Substitutions in a nanobody against a CopG family transcriptional regulator

The target is a CopG family transcriptional regulator from Cytophagales: MNNSNEISNLDFPVGRVIRAALEDLSEEHWKFILGTMTMDEFISHRVDIYLEVLETAMHNGYDEAGAKEIALKECLAGISEADE

The starting nanobody, numbered sequentially along its chain, is: QVQLVESGGGSVQAGGSLRLSCAASGNTSSIRVMGWFRQGPGKEREGVASITTIRGRAYYTDSVKGRFTISQDNAKNTIYLQMNSLKPEDTAMYFCAGTTKYPLNPLYVDEYDYWGRGTQVTVSS

Computed backbone of the complex, before any changes:
């Protein structure tokens, strides 16, 4: 995959949710989570997780609303407790 | 369960290339991310590269960006690591790993459940 997918991923609304969740953590904590990735690379990674989970859930019979809920929970796992 | 078997290790002079393979077998449809990790003499195991199995998104540690390429062949449940411009610092036992959950960070050792036995890569100056 080329870098254009990362730019596309940053345009998704869920990307802004992920960024906000990271920015709510202490600097030490989100730097540990990111490791050697940039913020944009990490957000793009979590958006890919969102999309993969969304596609899989719909394939498994969830409606769109249910699939989005599952995908959001998964892409925020370890960063935020927003859906609890 | 899942079994991982690495191959392709060996000795090469600095500047050379090697290609590692990792074949997965067992309940492989549950694997979401696979990756390569390495452990040099007296060092902790560290992430090198990883790839998501469904969308094929790749991640690299900084020291290998531009030199190593991870790829996959889903039909064979196999991932590869193409290692170019090898340096003596790349000398290590290389391990294939897999996980059934999406890791918080795809290069962190603690995120992976299944491990191969490793293949040795030795880069001489």
């Amino acid at each position: 995959m080329n870098n254009s997918n990362e730019i596309s991923n940053l345009d998704f609304p869920v990307g802004r949710v992920i960024r906000a969740a990271l920015e709510d953590l202490s600097e030490e904590h989100w730097k540990f989570i990111l490791g050697t990735m940039t913020m944009d690379e990490f957000i793009s990674h979590r958006v890919d997780i969102y999309l993969e989970v969304l596609e899989t859930a719909m394939h498994n019979g969830y409606d769109e609303a249910g699939a989005k809920e599952i995908a959001l929970k998964e892409c925020l796992a370890g960063i935020s407790e927003a859906d609890e | 369960q899942v079994q991982l078997v690495e191959s392709g290790g060996g000795s090469v002079q600095a500047g050379g290339s090697l290609r590692l393979s990792c074949a997965a077998s067992g309940n492989t449809s549950s694997i979401r991310v696979m990756g390569w990790f390495r452990q040099g003499p007296g060092k902790e195991r560290e992430g090198v590269a990883s790839i998501t199995t469904i969308r094929g998104r790749a991640y690299y540690t900084d020291s290998v960006k531009g030199r190593f390429t991870i790829s996959q062949d889903n039909a064979k449940n196999t991932i590869y690591l193409q290692m170019n411009s090898l340096k003596p610092e790349d000398t290590a036992m290389y391990f294939c790993a897999g996980t059934t959950k999406y890791p918080l960070n795809p290069l962190y050792v603690d995120e992976y459940d299944y491990w191969g036995r490793g293949t040795q890569v030795t880069v001489s100056s």

All structures here are computed, so every effect on binding is a prediction rather than a measurement.

1. Does the mutant with Arg55 to Asn in CDR2 and Pro106 to Glu in CDR3 show enhanced affinity over the starting design? No, predicted affinity is diminished. Arg55 originally lies against target Asp48, Leu51 and Glu52, forming a salt bridge with Asp48, while Pro106 rests on target Met37 and His45. The mutant cannot be placed reliably, so its contacts are unknown. Removing a positive charge and adding a negative one probably suits this acidic surface poorly.

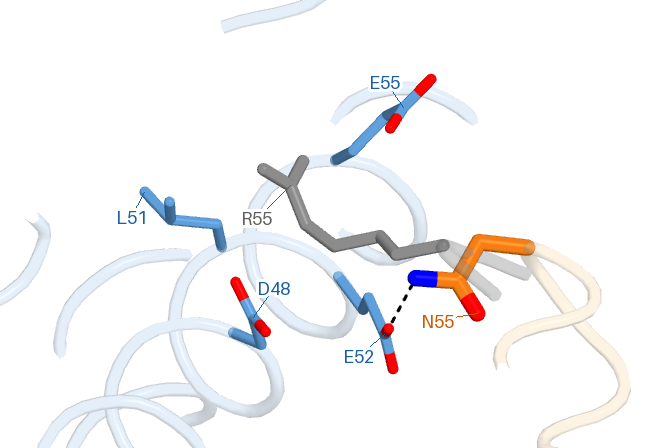
Arg55 to Asn beside target Asp48, Leu51, Glu52 and Glu55, with the old side chain gray, the new one orange and target residues blue. Here and below, any dashes link polar atoms that lie close in one sampled model; the text counts only contacts that most of the models share.

2. Is Ile54 to Ser with Arg55 to Gly, both in CDR2, beneficial, detrimental or neutral? Detrimental, the prediction says. In the starting design both residues touch target Glu52, and Arg55 also pairs with target Asp48. No dependable model of the new complex emerges. Glycine gives up the charged side chain and may loosen the loop, but its effect cannot be separated from the serine's here.

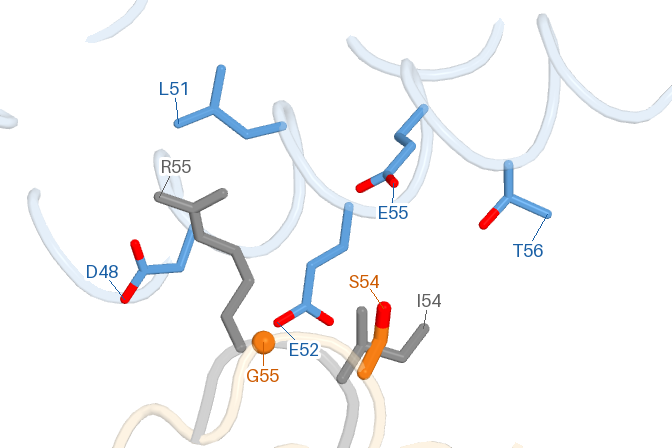
Arg55 to Gly and Ile54 to Ser, near target Asp48, Leu51, Glu52 and Glu55.

3. Is Thr52 to Ala in CDR2 with Tyr108 to Asn in CDR3 worth making? Probably not; binding is predicted to fall. Thr52 starts out hydrogen-bonded to target Glu52, while Tyr108 leans on target Phe32 and bonds to its backbone. Alanine has no hydroxyl and asparagine no ring, so either loss could matter, though the mutant's position is too uncertain to tell.

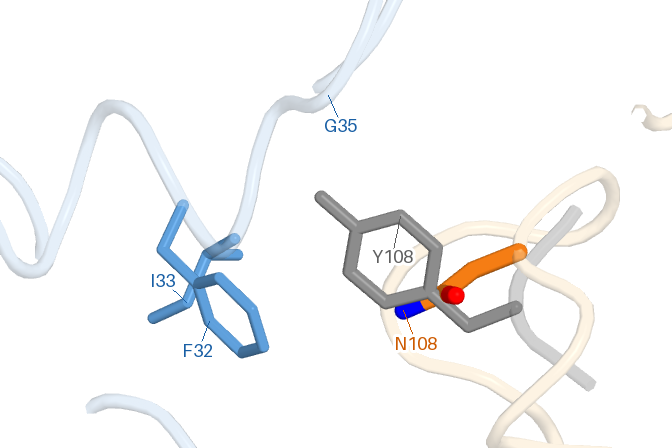
Tyr108 to Asn, with target Phe32, Ile33 and Gly35.

4. What is the effect on binding of Arg32 to Tyr in CDR1 with Tyr59 to Phe in CDR2? Strongly favourable: predicted binding improves greatly. Phe59 keeps the packing against target Met37 and His45 but loses the hydrogen bond to His45. Neither residue at binder position 32 makes a steady contact in these models. Elsewhere, binder Arg57 and Asn105 gain contact with target Ser44 and Met37 respectively, and Arg55 loses its bridge to target Asp48. These shifts do not readily explain so large a gain. Both substitutions enter the running best.

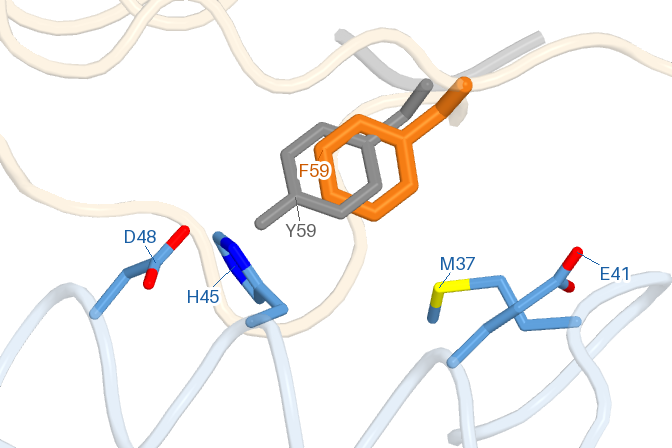
Tyr59 to Phe, with target Met37, Glu41, His45 and Asp48.

5. Is binding gained or reduced with Ala58 to Thr in CDR2 and Tyr108 to Phe in CDR3? Gained, by a wide predicted margin. Binder position 58 has no steady contact before or after. Phe108 gives up the hydrogen bond to the backbone of target Phe32 but now lies against both Phe32 and Ile33, a greasy patch that plausibly suits a plain ring. The backbone of binder Leu104 also gains hydrogen bonds to target His45 and Arg46. Neither substitution is tested alone, and both are carried forward.

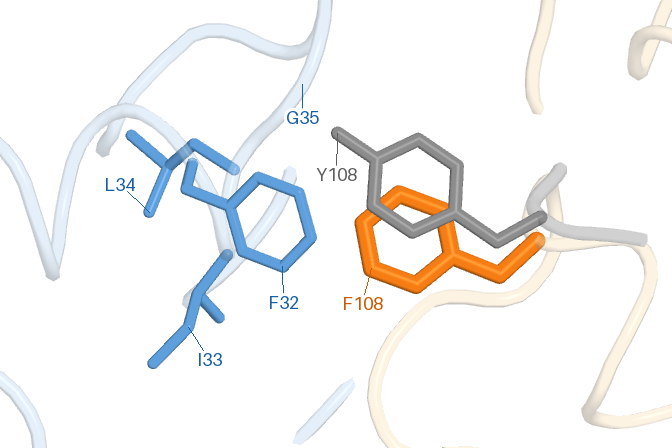
Tyr108 to Phe, beside target Phe32, Ile33, Leu34 and Gly35.

6. Is the interaction likely to be reinforced by Tyr32 to Phe with Phe59 to Ile? No, it is predicted to be undermined. In the current running best, Tyr32 has settled against target Ile49 and Glu52, whereas phenylalanine there finds no steady partner. Ile59 keeps target Met37 and reaches Glu41 but leaves His45, which also loses its contacts with binder Pro103. The hydroxyl at 32, the flat ring at 59, or both may help seat the binder.

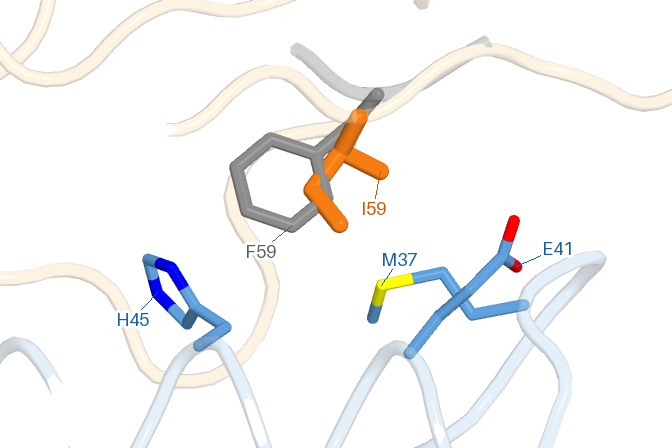
Phe59 to Ile, with target Met37, Glu41 and His45.

7. Does the mutant with Tyr32 to Arg and, in CDR3, Leu104 to Val show enhanced affinity over the running best? No, computed affinity is sharply diminished. Returning to arginine forfeits the contacts with target Ile49 and Glu52. Val104 still touches target Ile33 and Gly78, but lacks leucine's backbone hydrogen bonds to His45 and Arg46, perhaps because a shorter side chain shifts the loop. The salt bridge from binder Lys65 to target Glu41 also disappears.

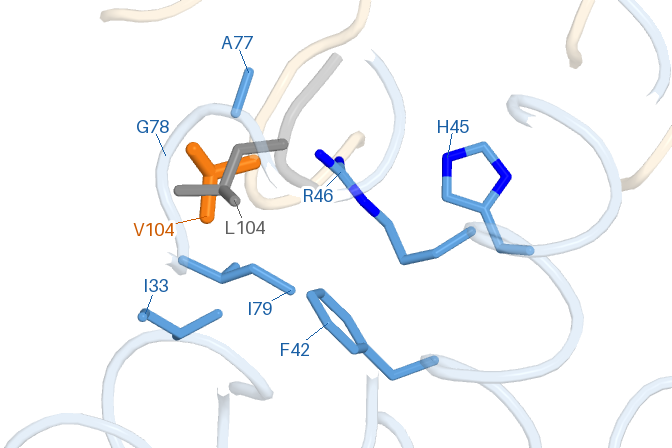
Leu104 to Val, among target Ile33, His45, Arg46 and Gly78.

8. Which label fits Tyr32 to His with Arg57 to Asn in CDR2: beneficial, detrimental or neutral? Detrimental, and heavily so in the prediction. His32 only grazes target Glu52 and no longer reaches Ile49. Arg57 lies along target Ser44 and forms a salt bridge with Asp48, while the shorter, neutral asparagine hardly reaches either. Binder Arg55 switches its bridge from target Glu52 to Asp48, apparently without making up the loss.

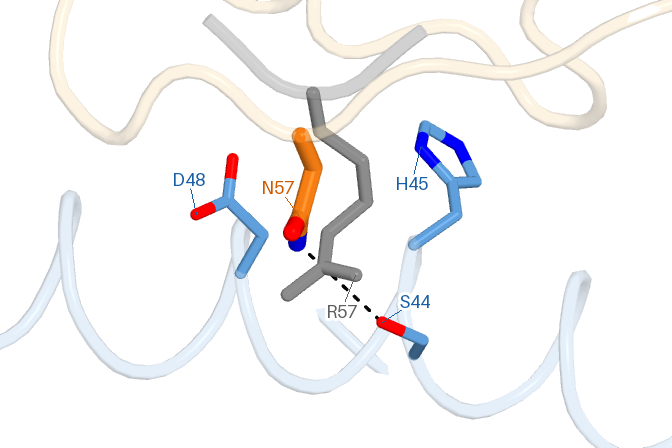
Arg57 to Asn, with target Ser44, His45 and Asp48.

9. Would Tyr32 to Phe with Pro103 to Asp in CDR3 be worth it? Probably not; binding is expected to fall steeply. In the running best, Tyr32 meets target Ile49 and Glu52, while Pro103 rests on target His45 and bonds through its backbone to His45 and Arg46. The mutant yields no trustworthy arrangement to compare. Aspartate may cost the loop its rigidity while bringing negative charge to an acidic target.

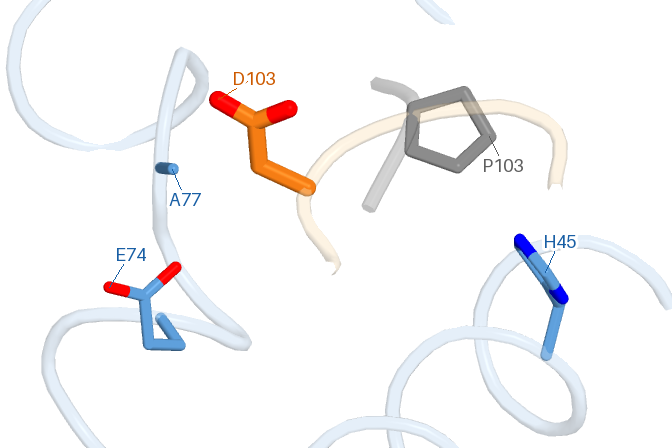
Pro103 to Asp, near target His45, Glu74 and Ala77.

10. How do Arg57 to Lys and Leu104 to Ile together affect binding? Very unfavourably: modelled binding suffers badly. Lys57 hydrogen-bonds to target Ser44 and touches His45 and Asp48, but makes no salt bridge. Ile104 keeps the backbone bonds and target Gly78, yet trades target Ile33 for Phe42. Binder Tyr32 also loses its packing. Conserving charge and hydrophobicity seems insufficient, so side-chain shape probably matters at one or both sites.

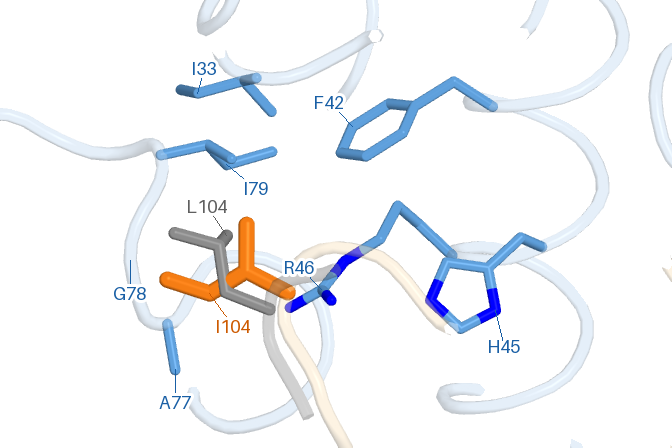
Leu104 to Ile, among target Ile33, Phe42, His45, Arg46 and Gly78.

11. Is binding gained or reduced with Thr52 to Ser and Ile54 to Ser in CDR2? Gained, according to the prediction. By now Thr52 has no steady target contact, and neither does its replacement. Ser54 exchanges isoleucine's packing against target Glu52 for a hydrogen bond, and binder Tyr102 gains contact with the same glutamate. A hydroxyl is a natural partner for a carboxylate, which suggests that Ser54 fares differently in mutant 2 because Arg55 is removed there. Both serines join the running best.

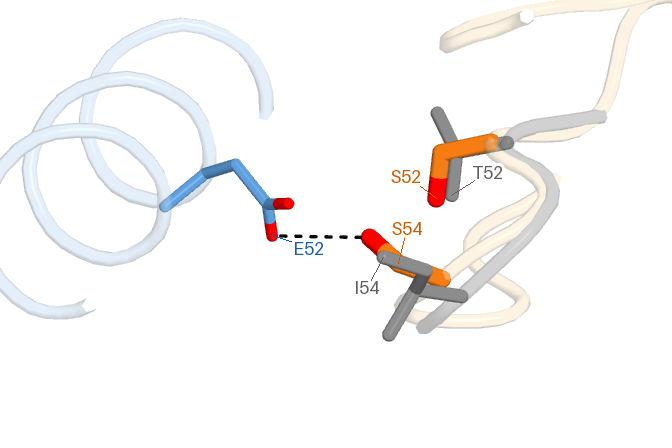
Ile54 to Ser and Thr52 to Ser, with target Glu52.

12. Are Phe59 to Met and, in CDR3, Leu107 to Ile likely to reinforce the interaction? No, they are predicted to undermine it severely. Met59 retains target Met37 and His45 and adds Glu41. Leu107 only brushes target Thr36 and Met37, and Ile107 brushes Thr36 alone. Binder Pro103 stops packing against target His45, as it does in the other mutant lacking a ring at 59, but the contacts leave the size of the drop unexplained.

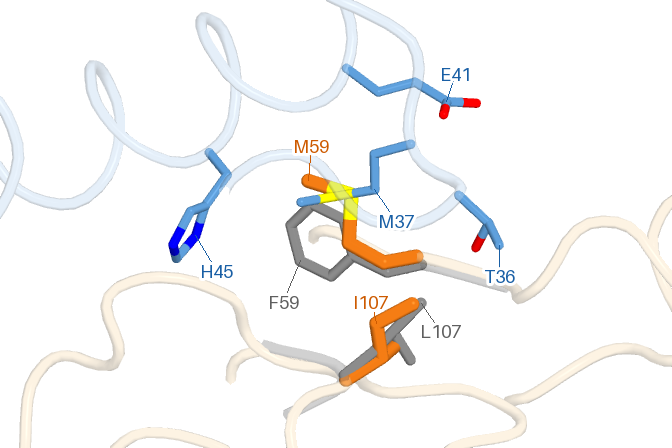
Phe59 to Met and Leu107 to Ile, with target Thr36, Met37, Glu41 and His45.

13. Does Arg57 to Ser with Tyr102 to Ala in CDR3 enhance affinity over the running best? No, predicted affinity is greatly diminished. Ser57 hydrogen-bonds to target Asn5 and Asp48 but cannot replace the salt bridge to Asp48. Tyr102 spans target Ile49, Glu52, Val53 and Glu74, of which alanine reaches only Ile49. Losing a charge pair and a broad packing surface together is the likely cost.

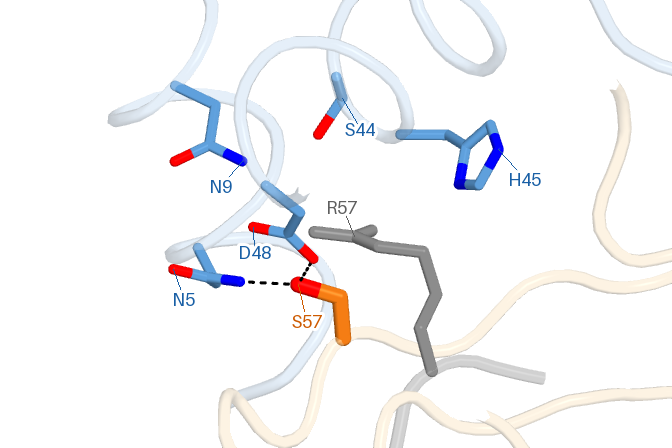
Arg57 to Ser, near target Asn5, Ser44, His45 and Asp48.

14. Is Tyr102 to Thr with Phe108 to Ile best called beneficial, detrimental or neutral? Detrimental, with a large computed loss. Thr102 keeps target Ile49 and hydrogen-bonds to Glu52, but falls short of Val53 and Glu74. Ile108 makes no steady contact where phenylalanine covers target Phe32 and Ile33. These smaller, branched side chains appear unable to supply the reach of the two rings.

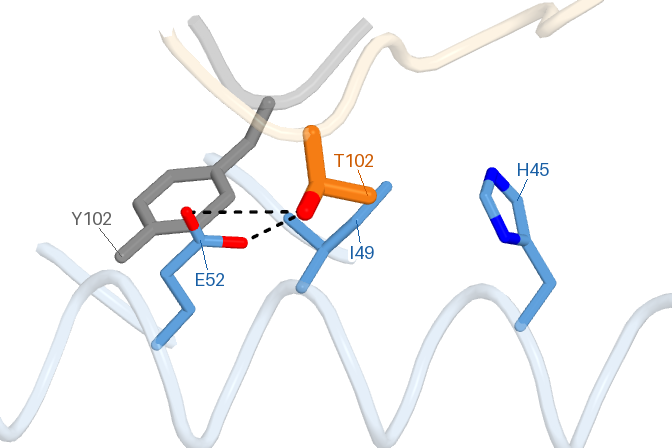
Tyr102 to Thr, with the old binder laid onto the new pose, beside target His45, Ile49 and Glu52.

15. Is it worth trying Arg55 to Met with Asn105 to Arg in CDR3? Probably not; a large fall in binding is predicted. Arg55 now bridges to target Glu52 and Glu55 while lying against Asp48 and Leu51, and Asn105 hydrogen-bonds to the backbone of target Ile33 and Leu34. The mutant's placement is too doubtful to read. Methionine cannot form salt bridges, and arginine may be too long for the asparagine's niche.

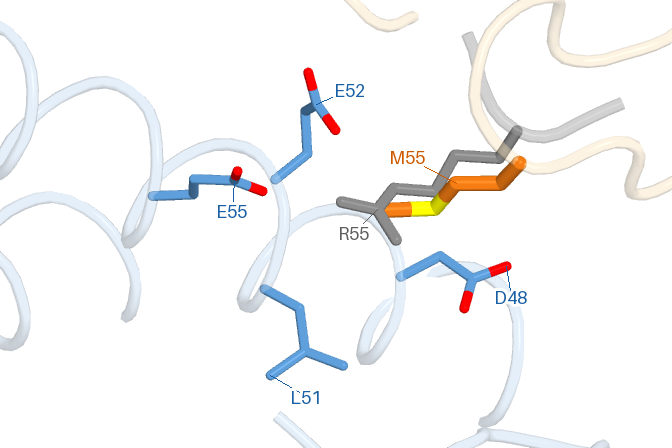
Arg55 to Met, with target Asp48, Leu51, Glu52 and Glu55.

16. What does Tyr32 to His with Phe108 to Asp do to binding? The effect is very unfavourable: predicted binding suffers greatly. Neither new residue holds a steady contact, so position 32 lets go of target Ile49 and Glu52, and position 108 of target Phe32 and Ile33. Binder Pro103 and Leu104 also lose their backbone bonds to target Arg46. A carboxylate is probably a poor match for the hydrophobic patch, though histidine may share the blame.

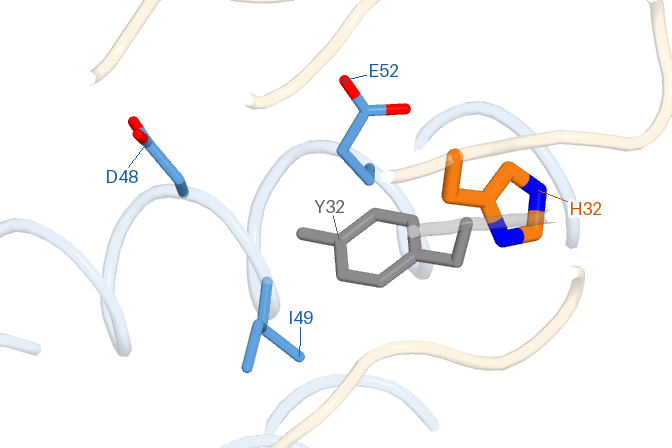
Tyr32 to His, with target Asp48, Ile49 and Glu52.

The best design overall is mutant 11, predicted to bind far better than the start and modelled with a confident interface. It carries Arg32 to Tyr, Thr52 to Ser, Ile54 to Ser, Ala58 to Thr, Tyr59 to Phe and Tyr108 to Phe.

Its sequence is: QVQLVESGGGSVQAGGSLRLSCAASGNTSSIYVMGWFRQGPGKEREGVASISTSRGRTFYTDSVKGRFTISQDNAKNTIYLQMNSLKPEDTAMYFCAGTTKYPLNPLFVDEYDYWGRGTQVTVSS

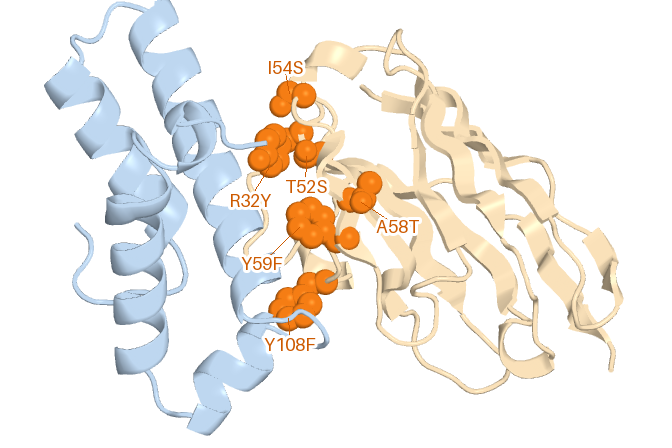
The whole final complex, with the target pale blue, the binder pale orange and the side chains that differ from the start as orange spheres.

Along the target's acidic helix, the predictions favor positive charges and hydrogen-bond donors. Binder Arg55 pairs with target Glu52 and Glu55, Arg57 with target Asp48, and framework Lys65 with target Glu41, while Ser54 offers a small polar partner to target Glu52.

They also favor aromatic rings at four binder positions: tyrosine at 32 and 102 around target Ile49 and Glu52, phenylalanine at 59 on target Met37 and His45, and phenylalanine at 108 on target Phe32 and Ile33. The CDR3 stretch of Pro103, Leu104, Asn105 and Pro106 appears best left intact, since it combines close packing with hydrogen bonds to target Ile33, Leu34, His45 and Arg46.

The predictions discourage adding acidic residues to CDR3, replacing the two CDR2 arginines, and trading those rings for smaller or more flexible side chains. Even mutants with close relatives of Leu104 fare poorly. Because every mutant changes two residues, each preference at a single position remains an inference.